# Nanobody variants against a braconid odorant-binding protein

The nanobody covers a mostly helical surface of an odorant-binding protein from Braconidae, where hydrophobic side chains lie among polar and charged ones. All structures and binding outcomes here are computational estimates, and none has been measured.

Target sequence: MAKFLLSFVNILLLVAYVQSGPVPEEFLDVQPTIRATCVKESGIPSEDLVNKAAKGEFTDDPQLKCYLKCIFDQFRLVSKRGINFDAMLALSPPSMKESATKMIKECRETKGKEGDLCDLSYEVTKCLYNSNPETYFIL

Starting nanobody: EVQLVESGGGLVQPGRSLTLSCAASGFPFSAFFMGWYRQAPGKQRELVAAILGDKPSYADSVKGRFTISRDNAKNSIYLQMNSLRPEDTALYYCAAIDMWEGLRRYWGQGTQVTVSS

Predicted complex (target, then binder):
């Protein structure tokens, strides 16, 4: 009987969800609009790099970095002054407040290249993932 | 206190048009995302159209037929509904979406749209 083959296939499929958390319910209905907007504004050629970043695979690509900056911009989380982490905590759903507080505390000193908000947004996103992969999500 | 008052619902024949309005008060209107949701009998409430800043979006089922618009001077949003179909029959809700409280939704009482011969 092919018991080991069935076991390996099922385990591999289930592990695919370990790399990031689900998009919170509060974001699900606005996610398509935000993603479509930021795909267009960043010029990223496809959603492949975004989907990789959702799994914690952060390609060093300028368009991905500016996609992530666009996400923060939609929620007014980025400006010439950098990332507004207090606003980011306020944006966090109630179910995530405890986890978000810890992630933001760990990530508030993250720096990017001088004057490069796309790079800053990319580095902050990586920090958030590394801080709590199970809670981390990407639009 | 957040207040949202929908108007413009009614009974219309298939293929006709209707404009819904939502007058808002009690919050900094230009800073909120706004949307129209609908709930048909026995179904869950679903997003129909949203306007995030100045950027509209639409559910696939209404794309090309419905248009959301925003007038910050009147603290109002509108939903222009063209080419109405029986499946558009629902209670339509205005929603204010507070991104400073985790995308908390505030709801109006709804306005009924019925599309029937």
């Amino acid at each position: 009987m092919a018991k080991f083959l069935l076991s390996f296939v099922n385990i591999l499929l289930l592990v695919a969800y370990v790399q990031s958390g689900p998009v919170p319910e509060e974001f699900l209905d606005v996610q398509p609009t935000i993603r479509a907007t930021c795909v267009k504004e960043s010029g990223i050629p496809s959603e492949d790099l975004v989907n990789k970043a959702a799994k914690g695979e952060f390609t060093d690509d300028p368009q991905l970095k500016c996609y992530l900056k666009c996400i923060f911009d939609q929620f007014r989380l980025v400006s010439k002054r950098g990332i507004n982490f207090d606003a980011m905590l306020a944006l966090s759903p109630p179910s995530m407040k405890e986890s978000a507080t810890k992630m933001i505390k760990e990530c508030r000193e993250t720096k990017g290249k001088e004057g490069d908000l796309c790079d800053l947004s990319y580095e902050v996103t990586k920090c958030l993932y590394n801080s709590n992969p199970e809670t981390y999500f990407i639009l | 206190e957040v207040q949202l008052v929908e108007s413009g619902g009614g009974l219309v024949q298939p293929g006709r048009s209707l404009t819904l309005s939502c007058a808002a008060s009690g919050f900094p209107f230009s800073a909120f995302f706004m949307g129209w949701y609908r709930q048909a009998p026995g179904k869950q409430r679903e997003l129909v159209a949203a306007i995030l800043g100045d950027k509209p979006s639409y559910a696939d089922s209404v794309k090309g037929r419905f248009t959301i618009s925003r007038d910050n001077a009147k603290n109002s949003i509108y939903l222009q509904m063209n080419s109405l179909r029986p499946e558009d029959t629902a209670l339509y809700y205005c929603a204010a979406i507070d991104m400073w409280e985790g995308l908390r939704r505030y709801w109006g009482q709804g306005t009924q749209v019925t599309v029937s011969s």

Numbering runs sequentially along each chain, without an antibody scheme. Each trial mutates the baseline, the best nanobody so far, and is compared with it.

## K55H and G102M

K55H in CDR2 and G102M in CDR3 are together expected to help. Binder K55 rests on target T37 and forms a salt bridge with E41; histidine gives up the bridge and lies against T37 and K40. Binder position 102 only grazes the target around A90 and L91, before and after.

The pose also shifts: binder F33 moves from target F75 to V30 and T33, binder M99 reaches target I34, and binder W100 leaves target A87. This reseating may explain the gain, but neither mutation can be credited alone. Both enter the baseline.

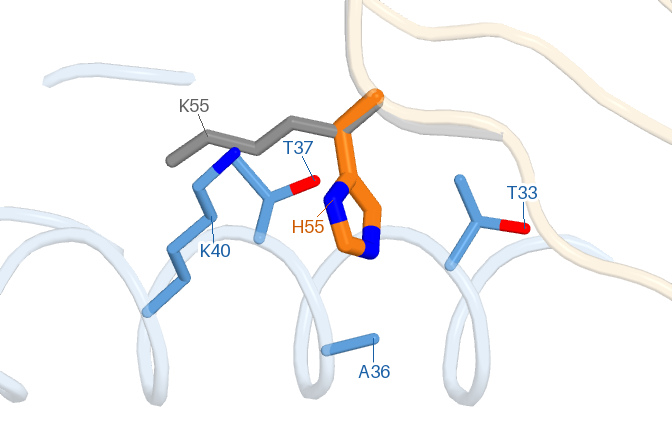
K55H near target T33, A36, T37 and K40, with the old binder laid onto the new pose, the old side chain gray, the new one orange and target residues blue. Each close-up shows one of several predicted models, with close polar atoms joined by dashes; the description keeps to bonds found in a majority of the models.

## H55T and M99L

Adding H55T in CDR2 and M99L in CDR3 gives a better predicted binder. Threonine keeps target T37 and trades K40 for A36. Leucine holds methionine's contacts with target I34 and F75, though not Q74. Binder I97 gains target V30, while binder S57 loses its hydrogen bond to target T33. The less flexible leucine may suit this hydrophobic patch, although its effect is not separated from threonine's. Both mutations are carried forward.

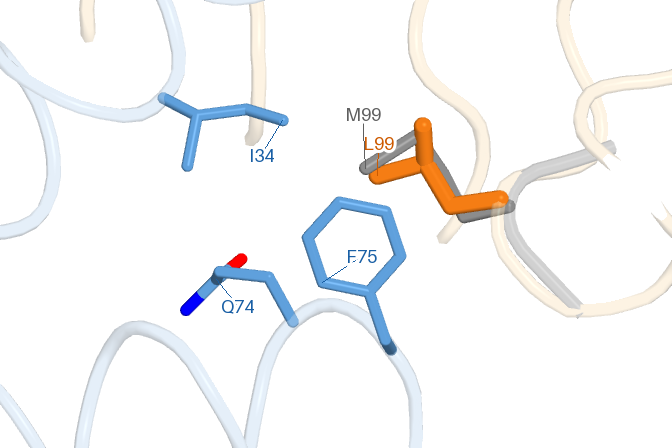
M99L beside target I34, Q74 and F75.

## D98K

The CDR3 charge reversal D98K is predicted to be helpful. Neither side chain touches the target consistently. Elsewhere, binder M102 settles against target A90, binder I97 leaves target V30, and binder W100 loses a hydrogen bond to the backbone of target Q74. These contacts do not readily explain the gain, which might reflect loop shape or longer-range electrostatics. K98 joins the baseline.

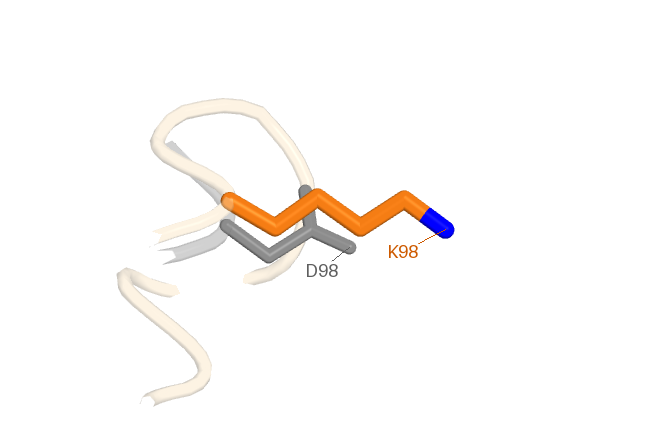
D98K, with no target residue near enough to draw.

## L52T and W100E

L52T in CDR2 with W100E in CDR3 is expected to hurt badly. Binder L52 fits against target I34, T37 and Q74, whereas the shorter threonine only skims that area. Binder W100 lies on target F75 and R76; glutamate forms a salt bridge with R76 but loses F75. Binder M102 also leaves target A90. The new charge pair apparently cannot repay the lost packing, and the baseline stays.

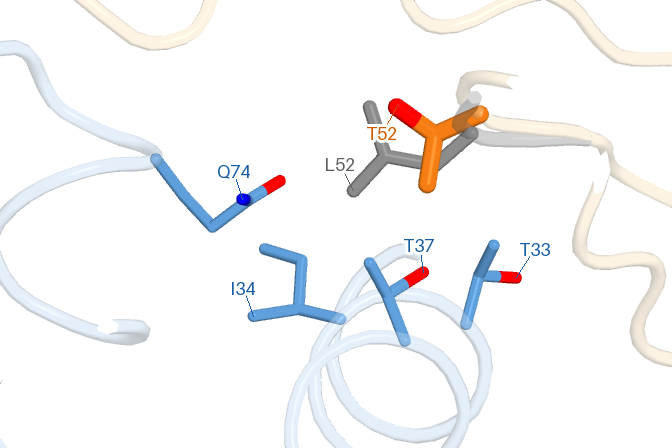
L52T beside target T33, I34, T37 and Q74.

## A31S and F33M

The CDR1 pair A31S and F33M is predicted to be harmless, with no clear gain. Binder position 31 only brushes target R76 with either side chain. Methionine covers target V30, T33 and I34 as phenylalanine does, suggesting that a ring is dispensable here. Binder M102 loses target A90, and binder R105 loses its hydrogen bond to the backbone of target E26, at no evident net cost. Neither mutation is kept.

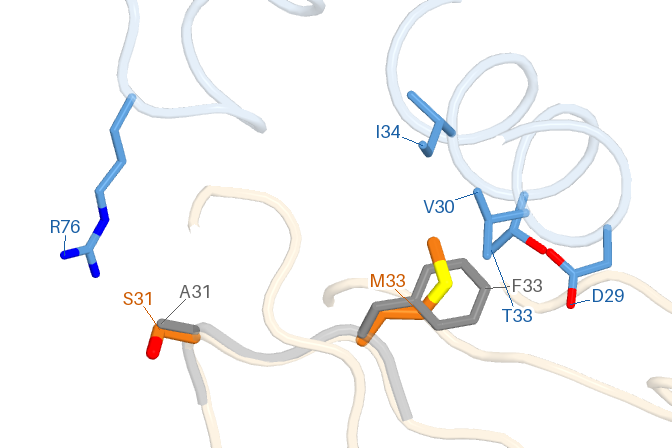
F33M and A31S with target D29, V30, T33, I34 and R76.

## F33I and L99I

F33I in CDR1 and L99I in CDR3 make a poorer predicted binder. Binder I33 retains target V30 and I34 but loses T33. In the current baseline, binder L99 touches target I34, Q74 and F75, and isoleucine drops I34. Binder L52 and M102 also lose target Q74 and A90, respectively. Both replacements are hydrophobic, so reach or branching near the backbone may be the problem. The baseline is unchanged.

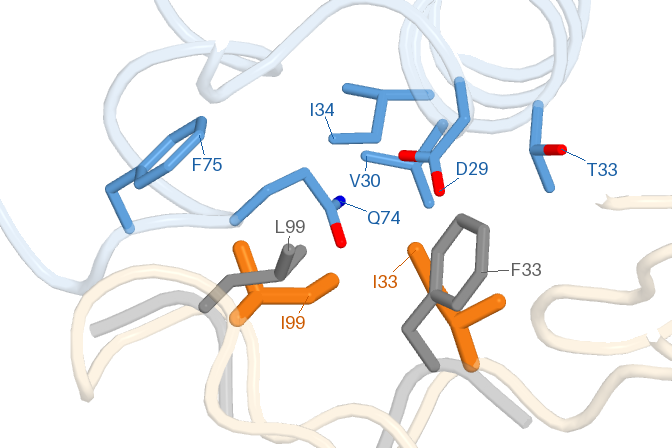
L99I and F33I with target V30, T33, I34, Q74 and F75.

## L99F and L103N

Together, the CDR3 mutations L99F and L103N are predicted to be very harmful. Phenylalanine keeps target F75 but exchanges I34 and Q74 for R76, while binder W100 loses both target F75 and R76. Binder L103 covers target F27 and V30, a nonpolar patch that the polar asparagine abandons for a faint touch on E26.

Binder L52 loses target T37 too. New contacts from binder F32 and M102 to target F75, and from M102 to target F27, seem insufficient to compensate. The pair is dropped.

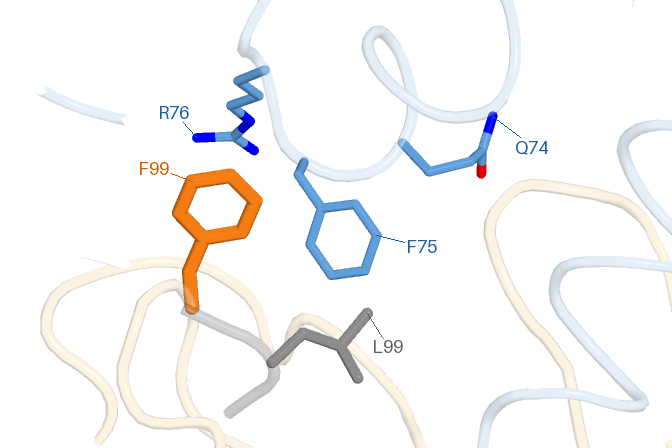
L99F near target Q74, F75 and R76, with the old binder laid onto the new pose.

## W100F and R105L

With W100F and R105L in CDR3, the nanobody is a far poorer predicted binder. In the baseline, binder W100 leans on target F75 and R76, while binder R105 forms a salt bridge with target D29 and a hydrogen bond to the E26 backbone. The variant cannot be placed reliably, so its contacts are unknown. A leucine side chain can make neither polar interaction, a plausible cost, but the smaller ring at 100 may also matter. The baseline stands.

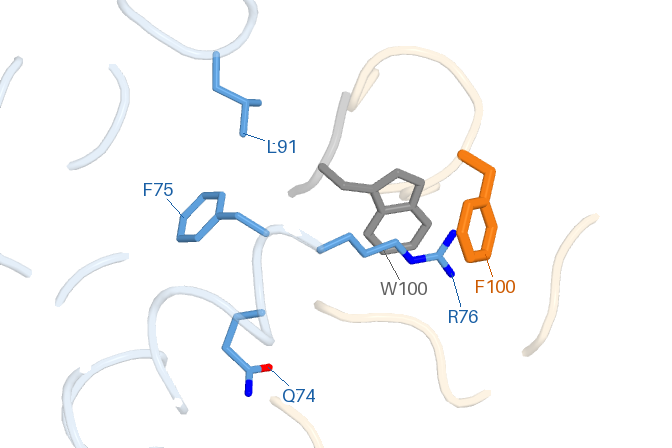
W100F near target Q74, F75, R76 and L91, with the variant laid onto the earlier design's pose.

## L52T and W100A

Combining L52T in CDR2 with W100A in CDR3 is expected to hurt greatly. Threonine again loses leucine's close fit against target I34, T37 and Q74. Alanine still touches target F75 and R76, though it offers much less surface than tryptophan, and binder L99 gains target V30. Both L52T variants fare badly, but both also replace W100, so the blame cannot be divided. Neither mutation is retained.

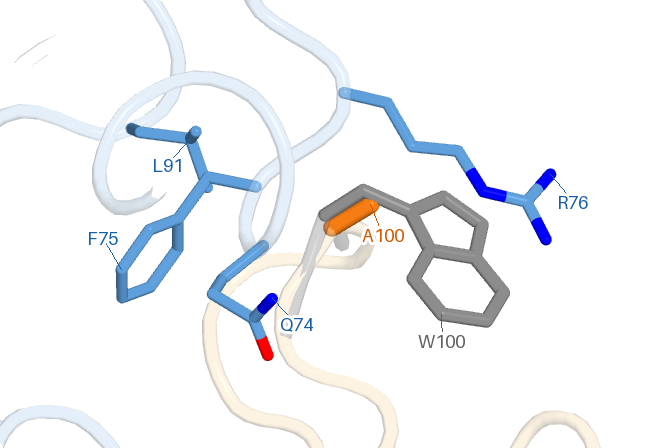
W100A beside target Q74, F75, R76 and L91.

## F33M

On its own, F33M in CDR1 is predicted to be neutral. Methionine preserves the contacts with target V30, T33 and I34, supporting the idea that a long, flexible hydrophobe can replace the ring. Binder M102 again leaves target A90, and binder R105 loses its hydrogen bond to target E26, so neither interaction appears essential. The baseline keeps F33.

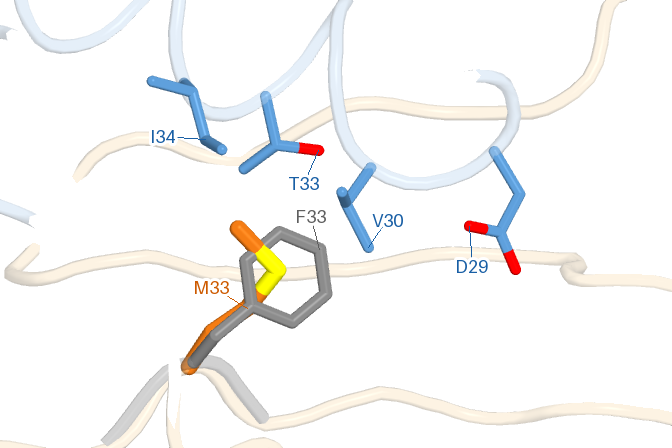
F33M beside target D29, V30, T33 and I34.

## A50L and L99F

A50L in CDR2 and L99F in CDR3 yield a much poorer predicted binder. Leucine at 50 keeps target T33 and adds V30, but phenylalanine at 99 again trades target I34 and Q74 for R76. Binder F33, L52 and W100 lose target T33, Q74 and F75, respectively. The two larger side chains may crowd their neighbours out of place, and both are discarded.

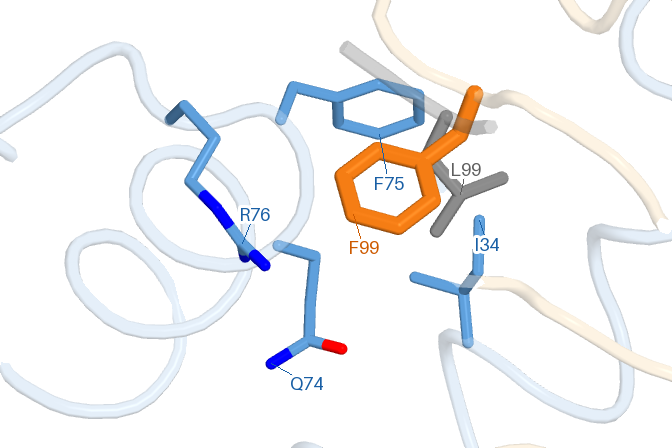
L99F beside target I34, Q74, F75 and R76.

## T55V

T55V in CDR2 is expected to make little difference. Valine resembles threonine in shape, keeps target A36 and T37, and adds K40, while binder M102 loses target A90. Since a methyl can replace the hydroxyl, this position probably does not depend on a side-chain hydrogen bond. T55 remains in the baseline.

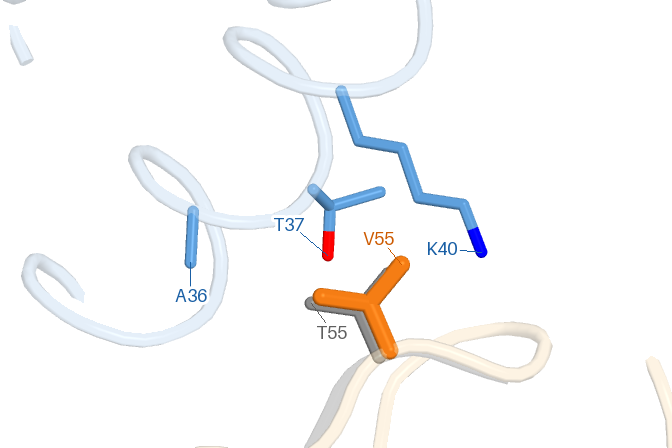
T55V beside target A36, T37 and K40.

## D54Y and L99F

D54Y in CDR2 with L99F in CDR3 is predicted to be harmful. Binder D54 only grazes target K40, and tyrosine finds no lasting contact. This time phenylalanine keeps target I34, Q74 and F75 and adds V30, yet binder W100 loses target F75. That loss accompanies every L99F variant, suggesting that the rings compete for space, though L99F is never tested alone. The baseline holds.

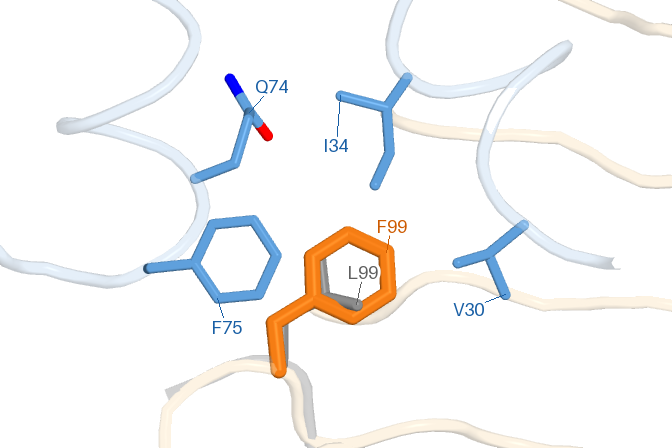
L99F beside target V30, I34, Q74 and F75.

## F33R and L52N

F33R in CDR1 and L52N in CDR2 are expected to hurt severely. Arginine hydrogen-bonds to target T33 and Q74, and asparagine to target T37, but the pair gives up its hold on target V30 and I34. The new polar bonds probably cannot replace that hydrophobic burial. Neither mutation is kept.

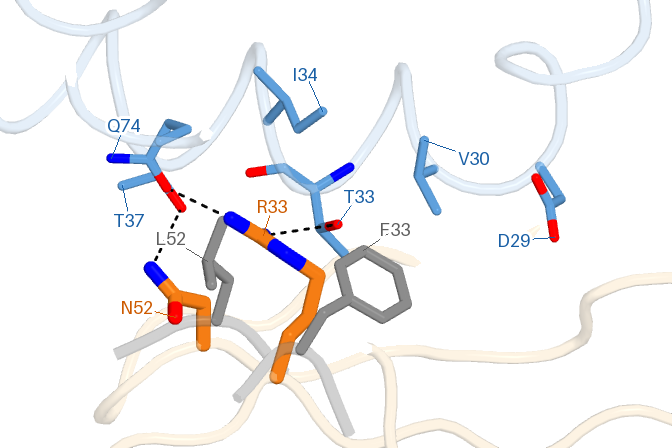
F33R and L52N with target V30, T33, I34, T37 and Q74.

## F33L and W100R

Pairing F33L in CDR1 with W100R in CDR3 gives a poorer predicted binder. Leucine keeps target V30 and T33 but misses I34. Arginine loses tryptophan's contact with target F75 and puts a positive charge beside target R76. Lost packing and repulsion may both contribute, and the baseline stays.

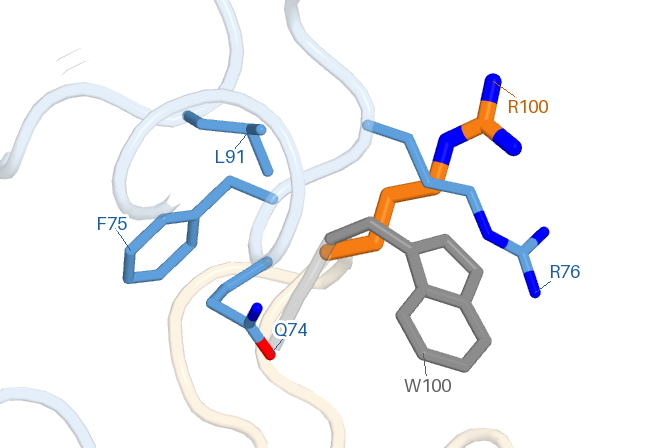
W100R beside target Q74, F75, R76 and L91.

## K55T, D98K, M99L and G102M

The best variant overall is the baseline reached with D98K. It differs from the start by these four mutations and is a far better predicted binder, with a confidently modelled interface.

Final nanobody: EVQLVESGGGLVQPGRSLTLSCAASGFPFSAFFMGWYRQAPGKQRELVAAILGDTPSYADSVKGRFTISRDNAKNSIYLQMNSLRPEDTALYYCAAIKLWEMLRRYWGQGTQVTVSS

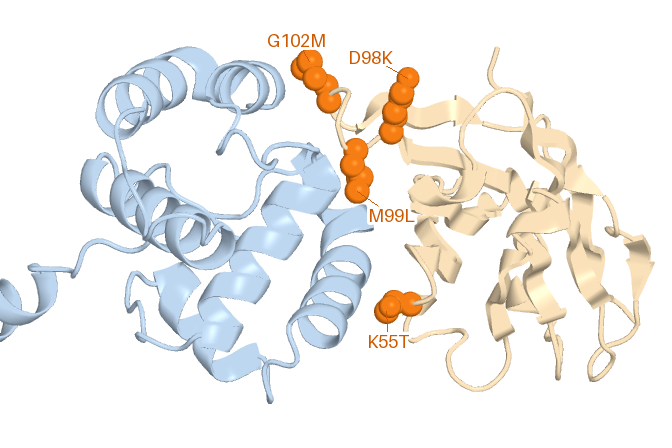
The final complex, with the target pale blue, the binder pale orange and side chains that differ from the start as orange spheres.

## What this target wants

The predictions favor closely fitted hydrophobic cover over target V30, I34 and F75, though paired mutations leave most individual roles inferred. On the binder, this means phenylalanine or methionine at 33, leucine at 52, 99 and 103, and tryptophan at 100 against target F75 and R76. Binder Y37 and R105 supply polar partners for target D29. Binder position 55 accepts threonine or valine, M102 reaches target A90 and L91, and lysine is preferred to aspartate at 98 despite making no consistent contact.

The predictions argue against polar replacements at binder 33, 52 and 103, phenylalanine or isoleucine at 99, and giving up W100 or R105. In these variants, new hydrogen bonds and salt bridges do not appear to make up for lost hydrophobic fit.